Scientist: The target is DNA-binding protein DRN72_01550, from Euryarchaeota.

Target sequence: MDEELDEIKKRRLAELQEIMMKEQMEAAERERIKMELEAQKQAVLRMILTSEARDRLNTLKLTRPELVEQIENQLVALANTGRIREKITDAKLKAMLGRLVSKRKDIKIARK

Starting nanobody, numbered sequentially: EVQLVESGGGLVQAGGSLRLSCVASGINFLFLDLAWYRQPPGNERDWVATISDDGTKYADSVKGRFTVSRDNAKNTLYLQMNSLEPEDTATYYCWDKLVNIWGQGTLVTVSS

Co-folded model of the target and the binder:
């Protein structure tokens, strides 16, 4: 009676441990894929942005991650045209960011 | 694929007015640095006007008669042409500096 209950508890603990280990392995694989995709995006951005422009995005990502993701996706789309002749400078990036913010807040910052 | 398409050209009498439009597709209009150029028959392509974050600039030959503007909500660049002269007869192009792409052009003919 008590030995059967202990054996049932051991089996259920082993099952739980196996489930947890499988979930940990799947989460690690998802994280690896996410890191690889981010590295590929950053490699494209290095090709089309000056170092100063990349620094601005990295700093802004700390406070406005969704805005940075939005502009990074647009910059990758520009890179995929294959027609960019010169790297996008920090001044140009700042102007692009300002236009994105102005579109959402026309009343306060439309005059730029 | 990024494309620029001009429209609004036609035949107009001297002293008249036309408004040209340039619509962008395949990219967020907010990221383009747009300008108007024109090519008179048998001549080279000449700069007409630029709209940038620093404001608008015009060729001396069109100052006071032409006005460039952009409507970011409609993804459209405009060229308002007033007091047209026969010398304004040309194919008008919009151009984006960032991806170095031209539209197909729209013909403006000014008769005396």
């Amino acid at each position: 009676m008590d030995e059967e209950l202990d054996e049932i508890k051991k089996r259920r603990l082993a099952e739980l441990q196996e489930i947890m280990m499988k979930e940990q392995m799947e989460a690690a694989e998802r994280e690896r894929i996410k890191m690889e995709l981010e590295a590929q995006k950053q490699a494209v951005l290095r090709m089309i942005l000056t170092s100063e422009a990349r620094d601005r995005l990295n700093t802004l990502k700390l406070t406005r991650p969704e805005l940075v993701e939005q502009i990074e996706n647009q910059l990758v789309a520009l890179a995929n045209t294959g027609r960019i002749r010169e790297k996008i400078t920090d001044a140009k990036l700042k102007a692009m960011l300002g236009r994105l913010v102005s579109k959402r807040k026309d009343i306060k910052i439309a005059r730029k | 694929e990024v494309q620029l398409v001009e429209s609004g050209g036609g035949l107009v009498q001297a002293g008249g007015s036309l408004r040209l439009s340039c619509v962008a597709s395949g990219i967020n209009f907010l990221f383009l640095d747009l300008a108007w150029y024109r090519q008179p028959p048998g001549n080279e392509r000449d700069w007409v006007a630029t709209i940038s974050d620093d404001g608008t600039k015009y060729a001396d030959s069109v100052k006071g008669r032409f006005t460039v503007s952009r409507d970011n909500a409609k993804n459209t660049l405009y060229l308002q042409m007033n007091s047209l002269e026969p010398e304004d007869t040309a194919t008008y192009y919009c151009w984006d500096k960032l991806v170095n792409i031209w539209g197909q052009g729209t013909l403006v003919t000014v008769s005396s």

All structures and outcomes here are computed, and none has been tested experimentally.

What happens with binder leucine 32 to glutamine and valine 99 to proline?

Colleague: The starting nanobody has no reliable placement, so neither has known contacts. The variant comes out behind in the prediction. It also lacks a dependable pose, leaving the cause unclear.

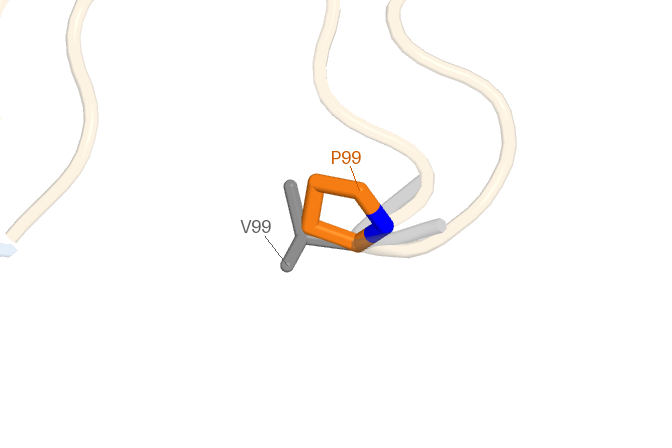
Valine 99 to proline, overlaid with no target residue nearby; close-ups show old side chains gray, new ones orange and target residues blue. Throughout, dashed lines are the polar contacts of just the one model drawn; the description keeps to bonds found in a majority of the models.

Scientist: And leucine 30 to phenylalanine, phenylalanine 31 to tyrosine, leucine 98 to tyrosine and asparagine 100 to serine?

Colleague: Their original contacts are likewise unknown. The set is predicted to be damaging, and the binding position remains uncertain.

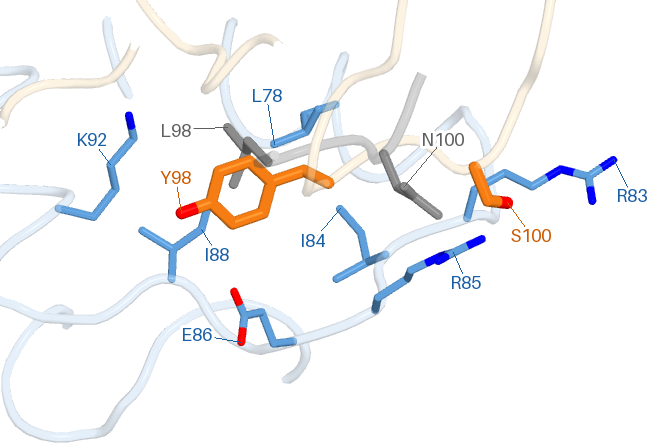
Leucine 98 to tyrosine and asparagine 100 to serine, near target Leu78, Arg83 and Ile84.

Scientist: What about phenylalanine 31 to leucine in CDR1, with valine 99 to serine in CDR3?

Colleague: Neither starts with defined partners. This variant is predicted to bind far more tightly and becomes the parent. A credible pose appears, with Leu31 against target Ile71, Gln74, Met96 and Leu100, and Ser99 against target Leu78. Leucine may fit this mostly hydrophobic patch better than a rigid ring, though either mutation could be responsible.

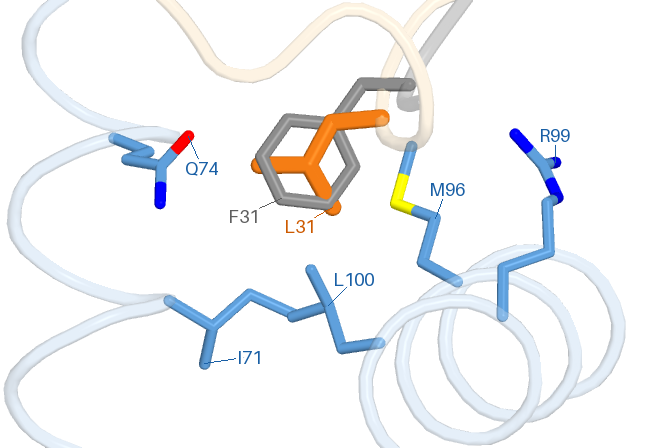
Phenylalanine 31 to leucine, beside target Ile71, Gln74, Met96 and Leu100.

Scientist: Suppose we combine asparagine 28 to isoleucine, leucine 31 to isoleucine, serine 99 to isoleucine and asparagine 100 to aspartate?

Colleague: Besides the contacts just described, Asn28 makes a backbone hydrogen bond to target Gln74 and touches target Leu100, while Asn100 grazes target Arg83. The variant falls far behind in the prediction. The pose shifts, position 28 loses its bond, and Ile31 keeps only target Met96. Ile99 and Asp100 engage target Arg83, but the CDR1 losses probably outweigh that.

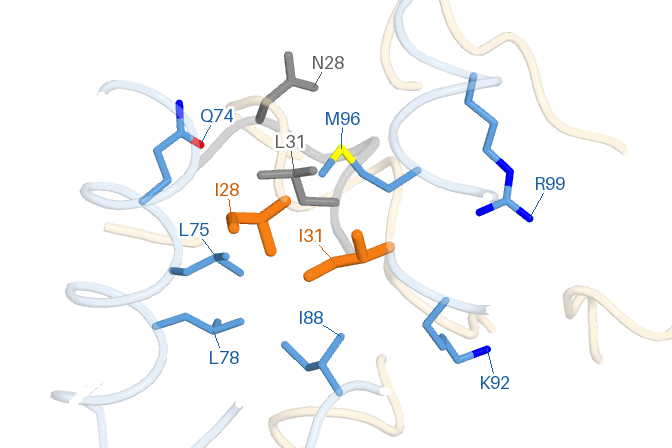
Leucine 31 to isoleucine and asparagine 28 to isoleucine, near target Gln74, Leu78 and Met96.

Scientist: And leucine 34 to proline with asparagine 100 to aspartate?

Colleague: Leu34 has no steady partner, and Asn100 only brushes target Arg83. The pair is predicted to bind more weakly. Asp100 gains a backbone hydrogen bond to that arginine, but Ile27 loses target Gln74 and Leu31 loses target Ile71. Proline may disturb CDR1 here.

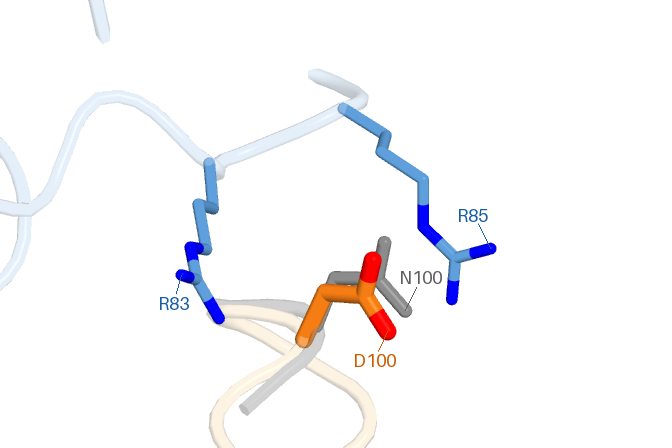
Asparagine 100 to aspartate, beside target Arg83 and Arg85.

Scientist: How about aspartate 53 to histidine and serine 99 to glycine?

Colleague: Asp53, in CDR2, forms salt bridges with target Lys92 and Arg99, and Ser99 touches target Leu78. The change is predicted to be severely damaging, leaving no reliable pose. Losing the negative charge is a plausible cause, although glycine may also loosen CDR3.

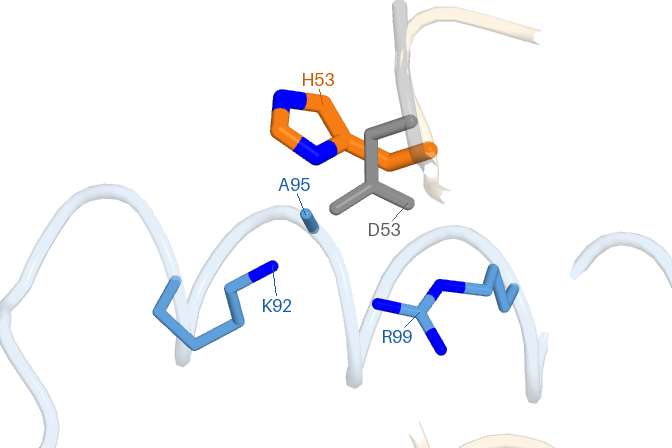
Aspartate 53 to histidine, overlaid on the parent's pose near target Lys92, Ala95 and Arg99.

Scientist: What of asparagine 28 to valine, leucine 30 to isoleucine, leucine 31 to lysine and isoleucine 101 to valine?

Colleague: Asn28 and Leu31 grip around target Gln74. Leu30 touches target Arg99 and Lys103, with a backbone hydrogen bond to the arginine, and Ile101 touches target Thr81. Predicted binding is much weaker, and the placement becomes uncertain. One suspect is lysine, which would bring charge into a hydrophobic patch.

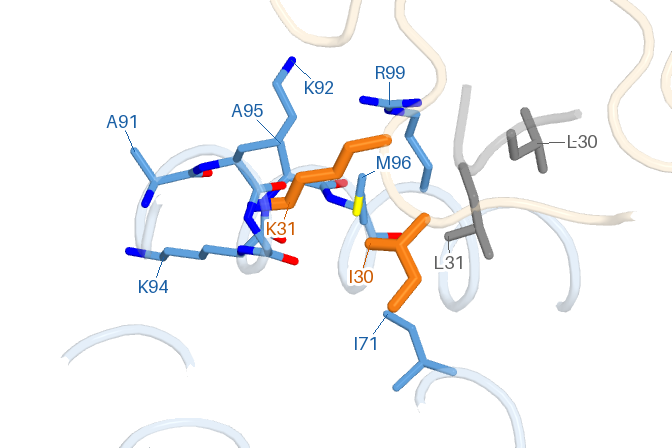
Leucine 30 to isoleucine and leucine 31 to lysine, overlaid on the parent's pose near target Ile71, Met96 and Arg99.

Scientist: And leucine 30 to alanine with lysine 97 to serine?

Colleague: Leu30 lies against target Arg99 and Lys103, while Lys97 has no lasting contact. This comes out behind in the prediction. Ala30 keeps the backbone bond and trades target Lys103 for target Leu100, which doesn't clearly explain the decline.

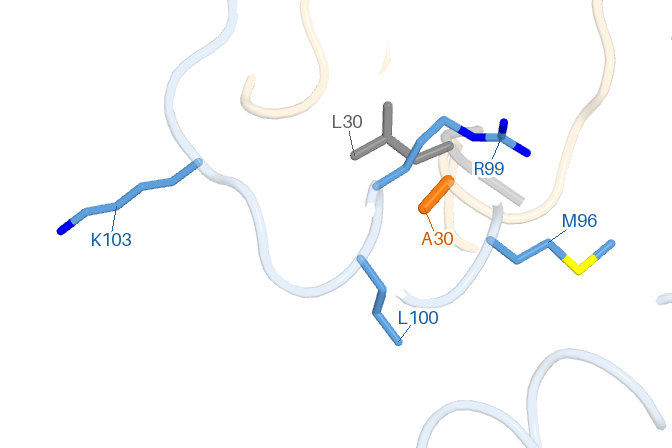
Leucine 30 to alanine, among target Met96, Arg99, Leu100 and Lys103.

Scientist: Consider leucine 30 to tyrosine, aspartate 33 to isoleucine, serine 99 to glycine and asparagine 100 to serine.

Colleague: Asp33 forms salt bridges with target Lys92 and Arg99. The other three meet target Arg99, Leu78 and, faintly, Arg83, respectively. The set is predicted to be strongly damaging, with no trustworthy pose. Removing an acid from these basic residues probably contributes.

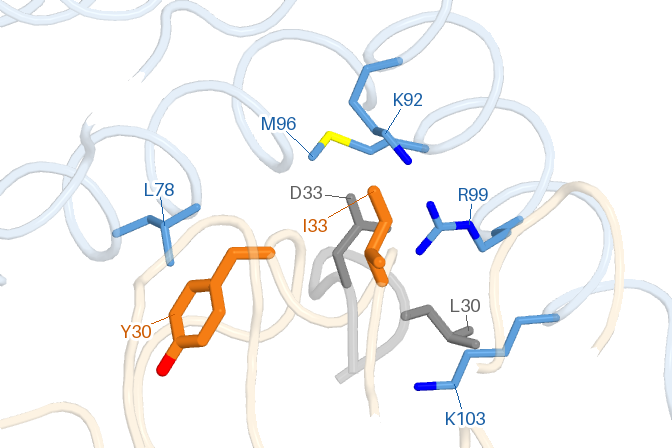
Leucine 30 to tyrosine and aspartate 33 to isoleucine, overlaid on the parent's pose near target Lys92, Arg99 and Lys103.

Scientist: What about asparagine 28 to histidine, leucine 32 to valine, serine 99 to aspartate and asparagine 100 to histidine?

Colleague: Asn28 and Leu32 make backbone hydrogen bonds to target Gln74 and Arg99, respectively. Ser99 meets target Leu78, and Asn100 skims target Arg83. The variant lands far behind in the prediction and cannot be placed reliably. Aspartate may be a poor neighbour for the target's leucine, but its effect isn't isolated.

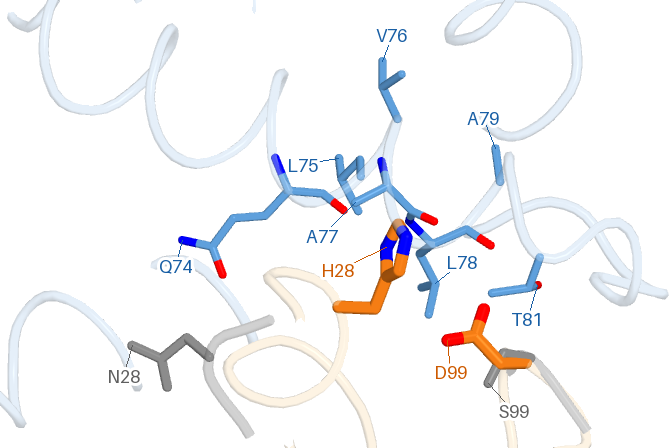
Asparagine 28 to histidine and serine 99 to aspartate, overlaid on the parent's pose near target Gln74, Leu78 and Thr81.

Scientist: And asparagine 28 to histidine with leucine 98 to glycine?

Colleague: Asn28 bonds to target Gln74, and Leu98 rests on target Leu78. The pair is predicted to bind far more weakly, without a dependable pose. Glycine removes a hydrophobic side chain, and histidine may fit poorly at 28.

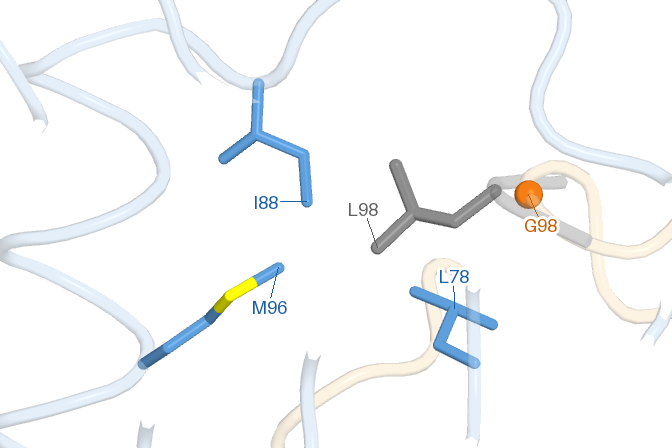
Leucine 98 to glycine, near target Leu78, Ile88 and Met96.

Scientist: How do leucine 32 to phenylalanine and leucine 98 to phenylalanine fare?

Colleague: Leu32 has its backbone bond to target Arg99, and Leu98 its contact with target Leu78. The mutations are predicted to be highly damaging, leaving the pose unresolved. Both preserve hydrophobicity, so bulk or shape may be the problem.

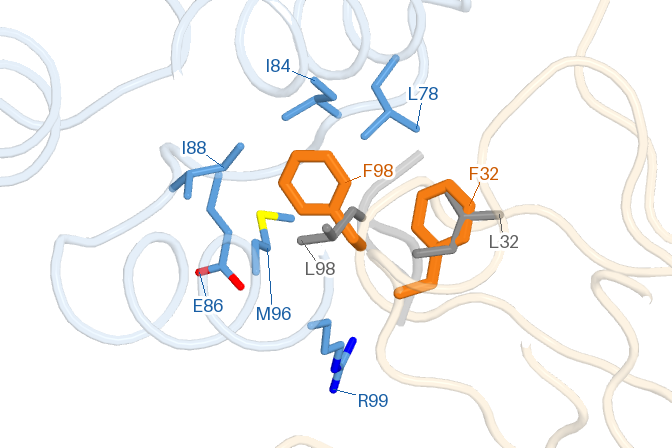
Leucine 98 to phenylalanine and leucine 32 to phenylalanine, near target Leu78, Ile84 and Met96.

Scientist: What about phenylalanine 29 to isoleucine, leucine 30 to alanine, serine 52 to glycine and serine 99 to isoleucine?

Colleague: Phe29 and Ser52 lack steady partners, Leu30 meets target Arg99 and Lys103, and Ser99 reaches only target Leu78. The combination is predicted to be strongly advantageous, and all four carry into the new parent. Ile99 spans target Leu78, Arg83 and Ile84, and Ala30 keeps the backbone bond. Leu31 gives up target Ile71 but gains target Leu75 and Leu78. Broader hydrophobic packing probably helps, though Ala30 and Ile99 each appeared in a losing variant, so context matters.

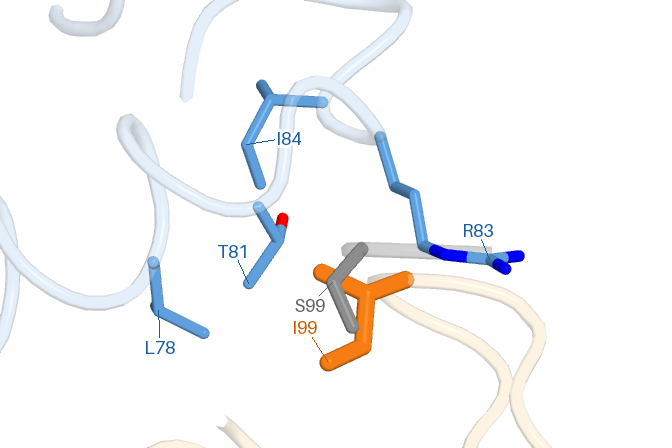
Serine 99 to isoleucine, beside target Leu78, Thr81, Arg83 and Ile84.

Scientist: On this parent, what do leucine 34 to proline and asparagine 100 to aspartate do?

Colleague: Leu34 still lacks a partner, while Asn100 now has a backbone hydrogen bond to target Arg83. The pair is predicted to be tolerated, without gain, so the parent stays. Asp100 keeps the bond, and this time the CDR1 contacts hold.

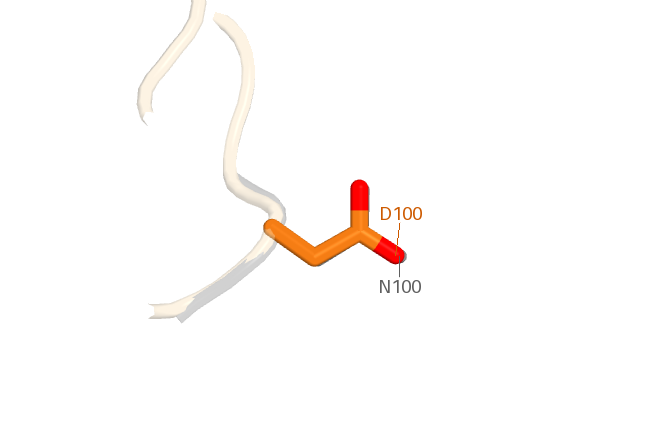
Asparagine 100 to aspartate, with no target residue close enough to draw.

Scientist: And lysine 57 to serine with isoleucine 99 to serine?

Colleague: Lys57 has no steady contact, whereas Ile99 covers target Leu78, Arg83 and Ile84. The variant comes out far behind in the prediction. Ser99 retains only target Leu78, and Leu31 loses target Leu75 and Leu78. This supports a role for isoleucine, although Lys57 could matter indirectly.

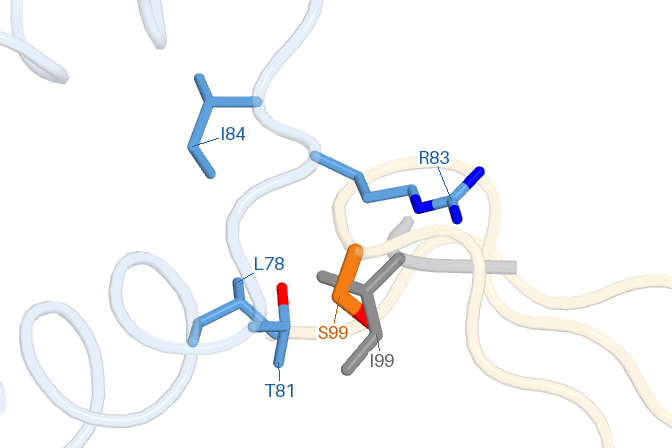
Isoleucine 99 to serine, beside target Leu78, Thr81, Arg83 and Ile84.

Scientist: What about leucine 32 to glutamate and aspartate 33 to glutamate?

Colleague: Leu32 lightly touches target Leu78 and Arg99, and Asp33 forms a salt bridge with target Lys92. Predicted binding is much weaker. Glu32 gains a hydrogen bond to target Gln74, but the salt bridge disappears and Ala30 loses target Arg99. Side-chain length may matter at 33, and Glu32 may also unsettle the loop.

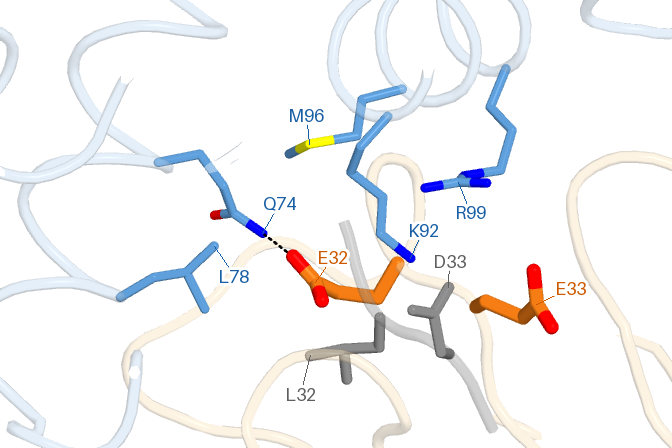
Leucine 32 to glutamate and aspartate 33 to glutamate, near target Gln74, Leu78, Lys92 and Arg99.

Scientist: And lysine 97 to serine with asparagine 100 to aspartate?

Colleague: Lys97 has no regular partner, and Asn100 bonds to target Arg83. They come out about level in the prediction, so the parent stays. Asp100 only grazes target Arg83 and Arg85, and Leu98 loses target Ile84, apparently at little cost.

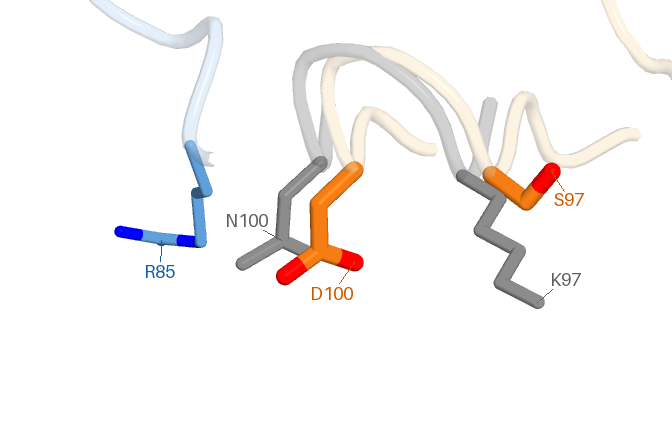
Asparagine 100 to aspartate and lysine 97 to serine, with target Arg85.

Scientist: Which design is best overall?

Colleague: The current parent, with Ile29, Ala30, Leu31, Gly52 and Ile99. It has a confident modelled interface and is predicted to bind far more tightly than the start.

Final sequence: EVQLVESGGGLVQAGGSLRLSCVASGINIALLDLAWYRQPPGNERDWVATIGDDGTKYADSVKGRFTVSRDNAKNTLYLQMNSLEPEDTATYYCWDKLINIWGQGTLVTVSS

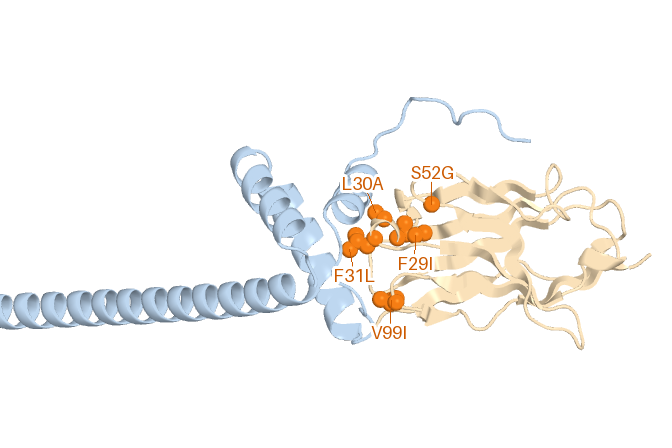
The final complex, with the target pale blue, the binder pale orange and side chains changed from the start as orange spheres.

Scientist: So what does this target want?

Colleague: The predictions favor aliphatic side chains around target Leu78. Binder Leu31 also reaches target Leu75 and Met96, while binder Leu98 and Ile99 extend to target Ile84. They favor aspartates at binder 33 and 53, facing target Lys92 and Arg99. Backbone hydrogen bonds link binder Asn28 and Ala30 to target Gln74 and Arg99, and binder 100 accepts asparagine or aspartate in the best design.

Since every variant combines mutations, the warnings are inferences. The predictions disfavor replacing Asn28 or either aspartate, putting charge at 31, adding rings at 32 and 98, and shrinking the hydrophobic side chains at 98 and 99.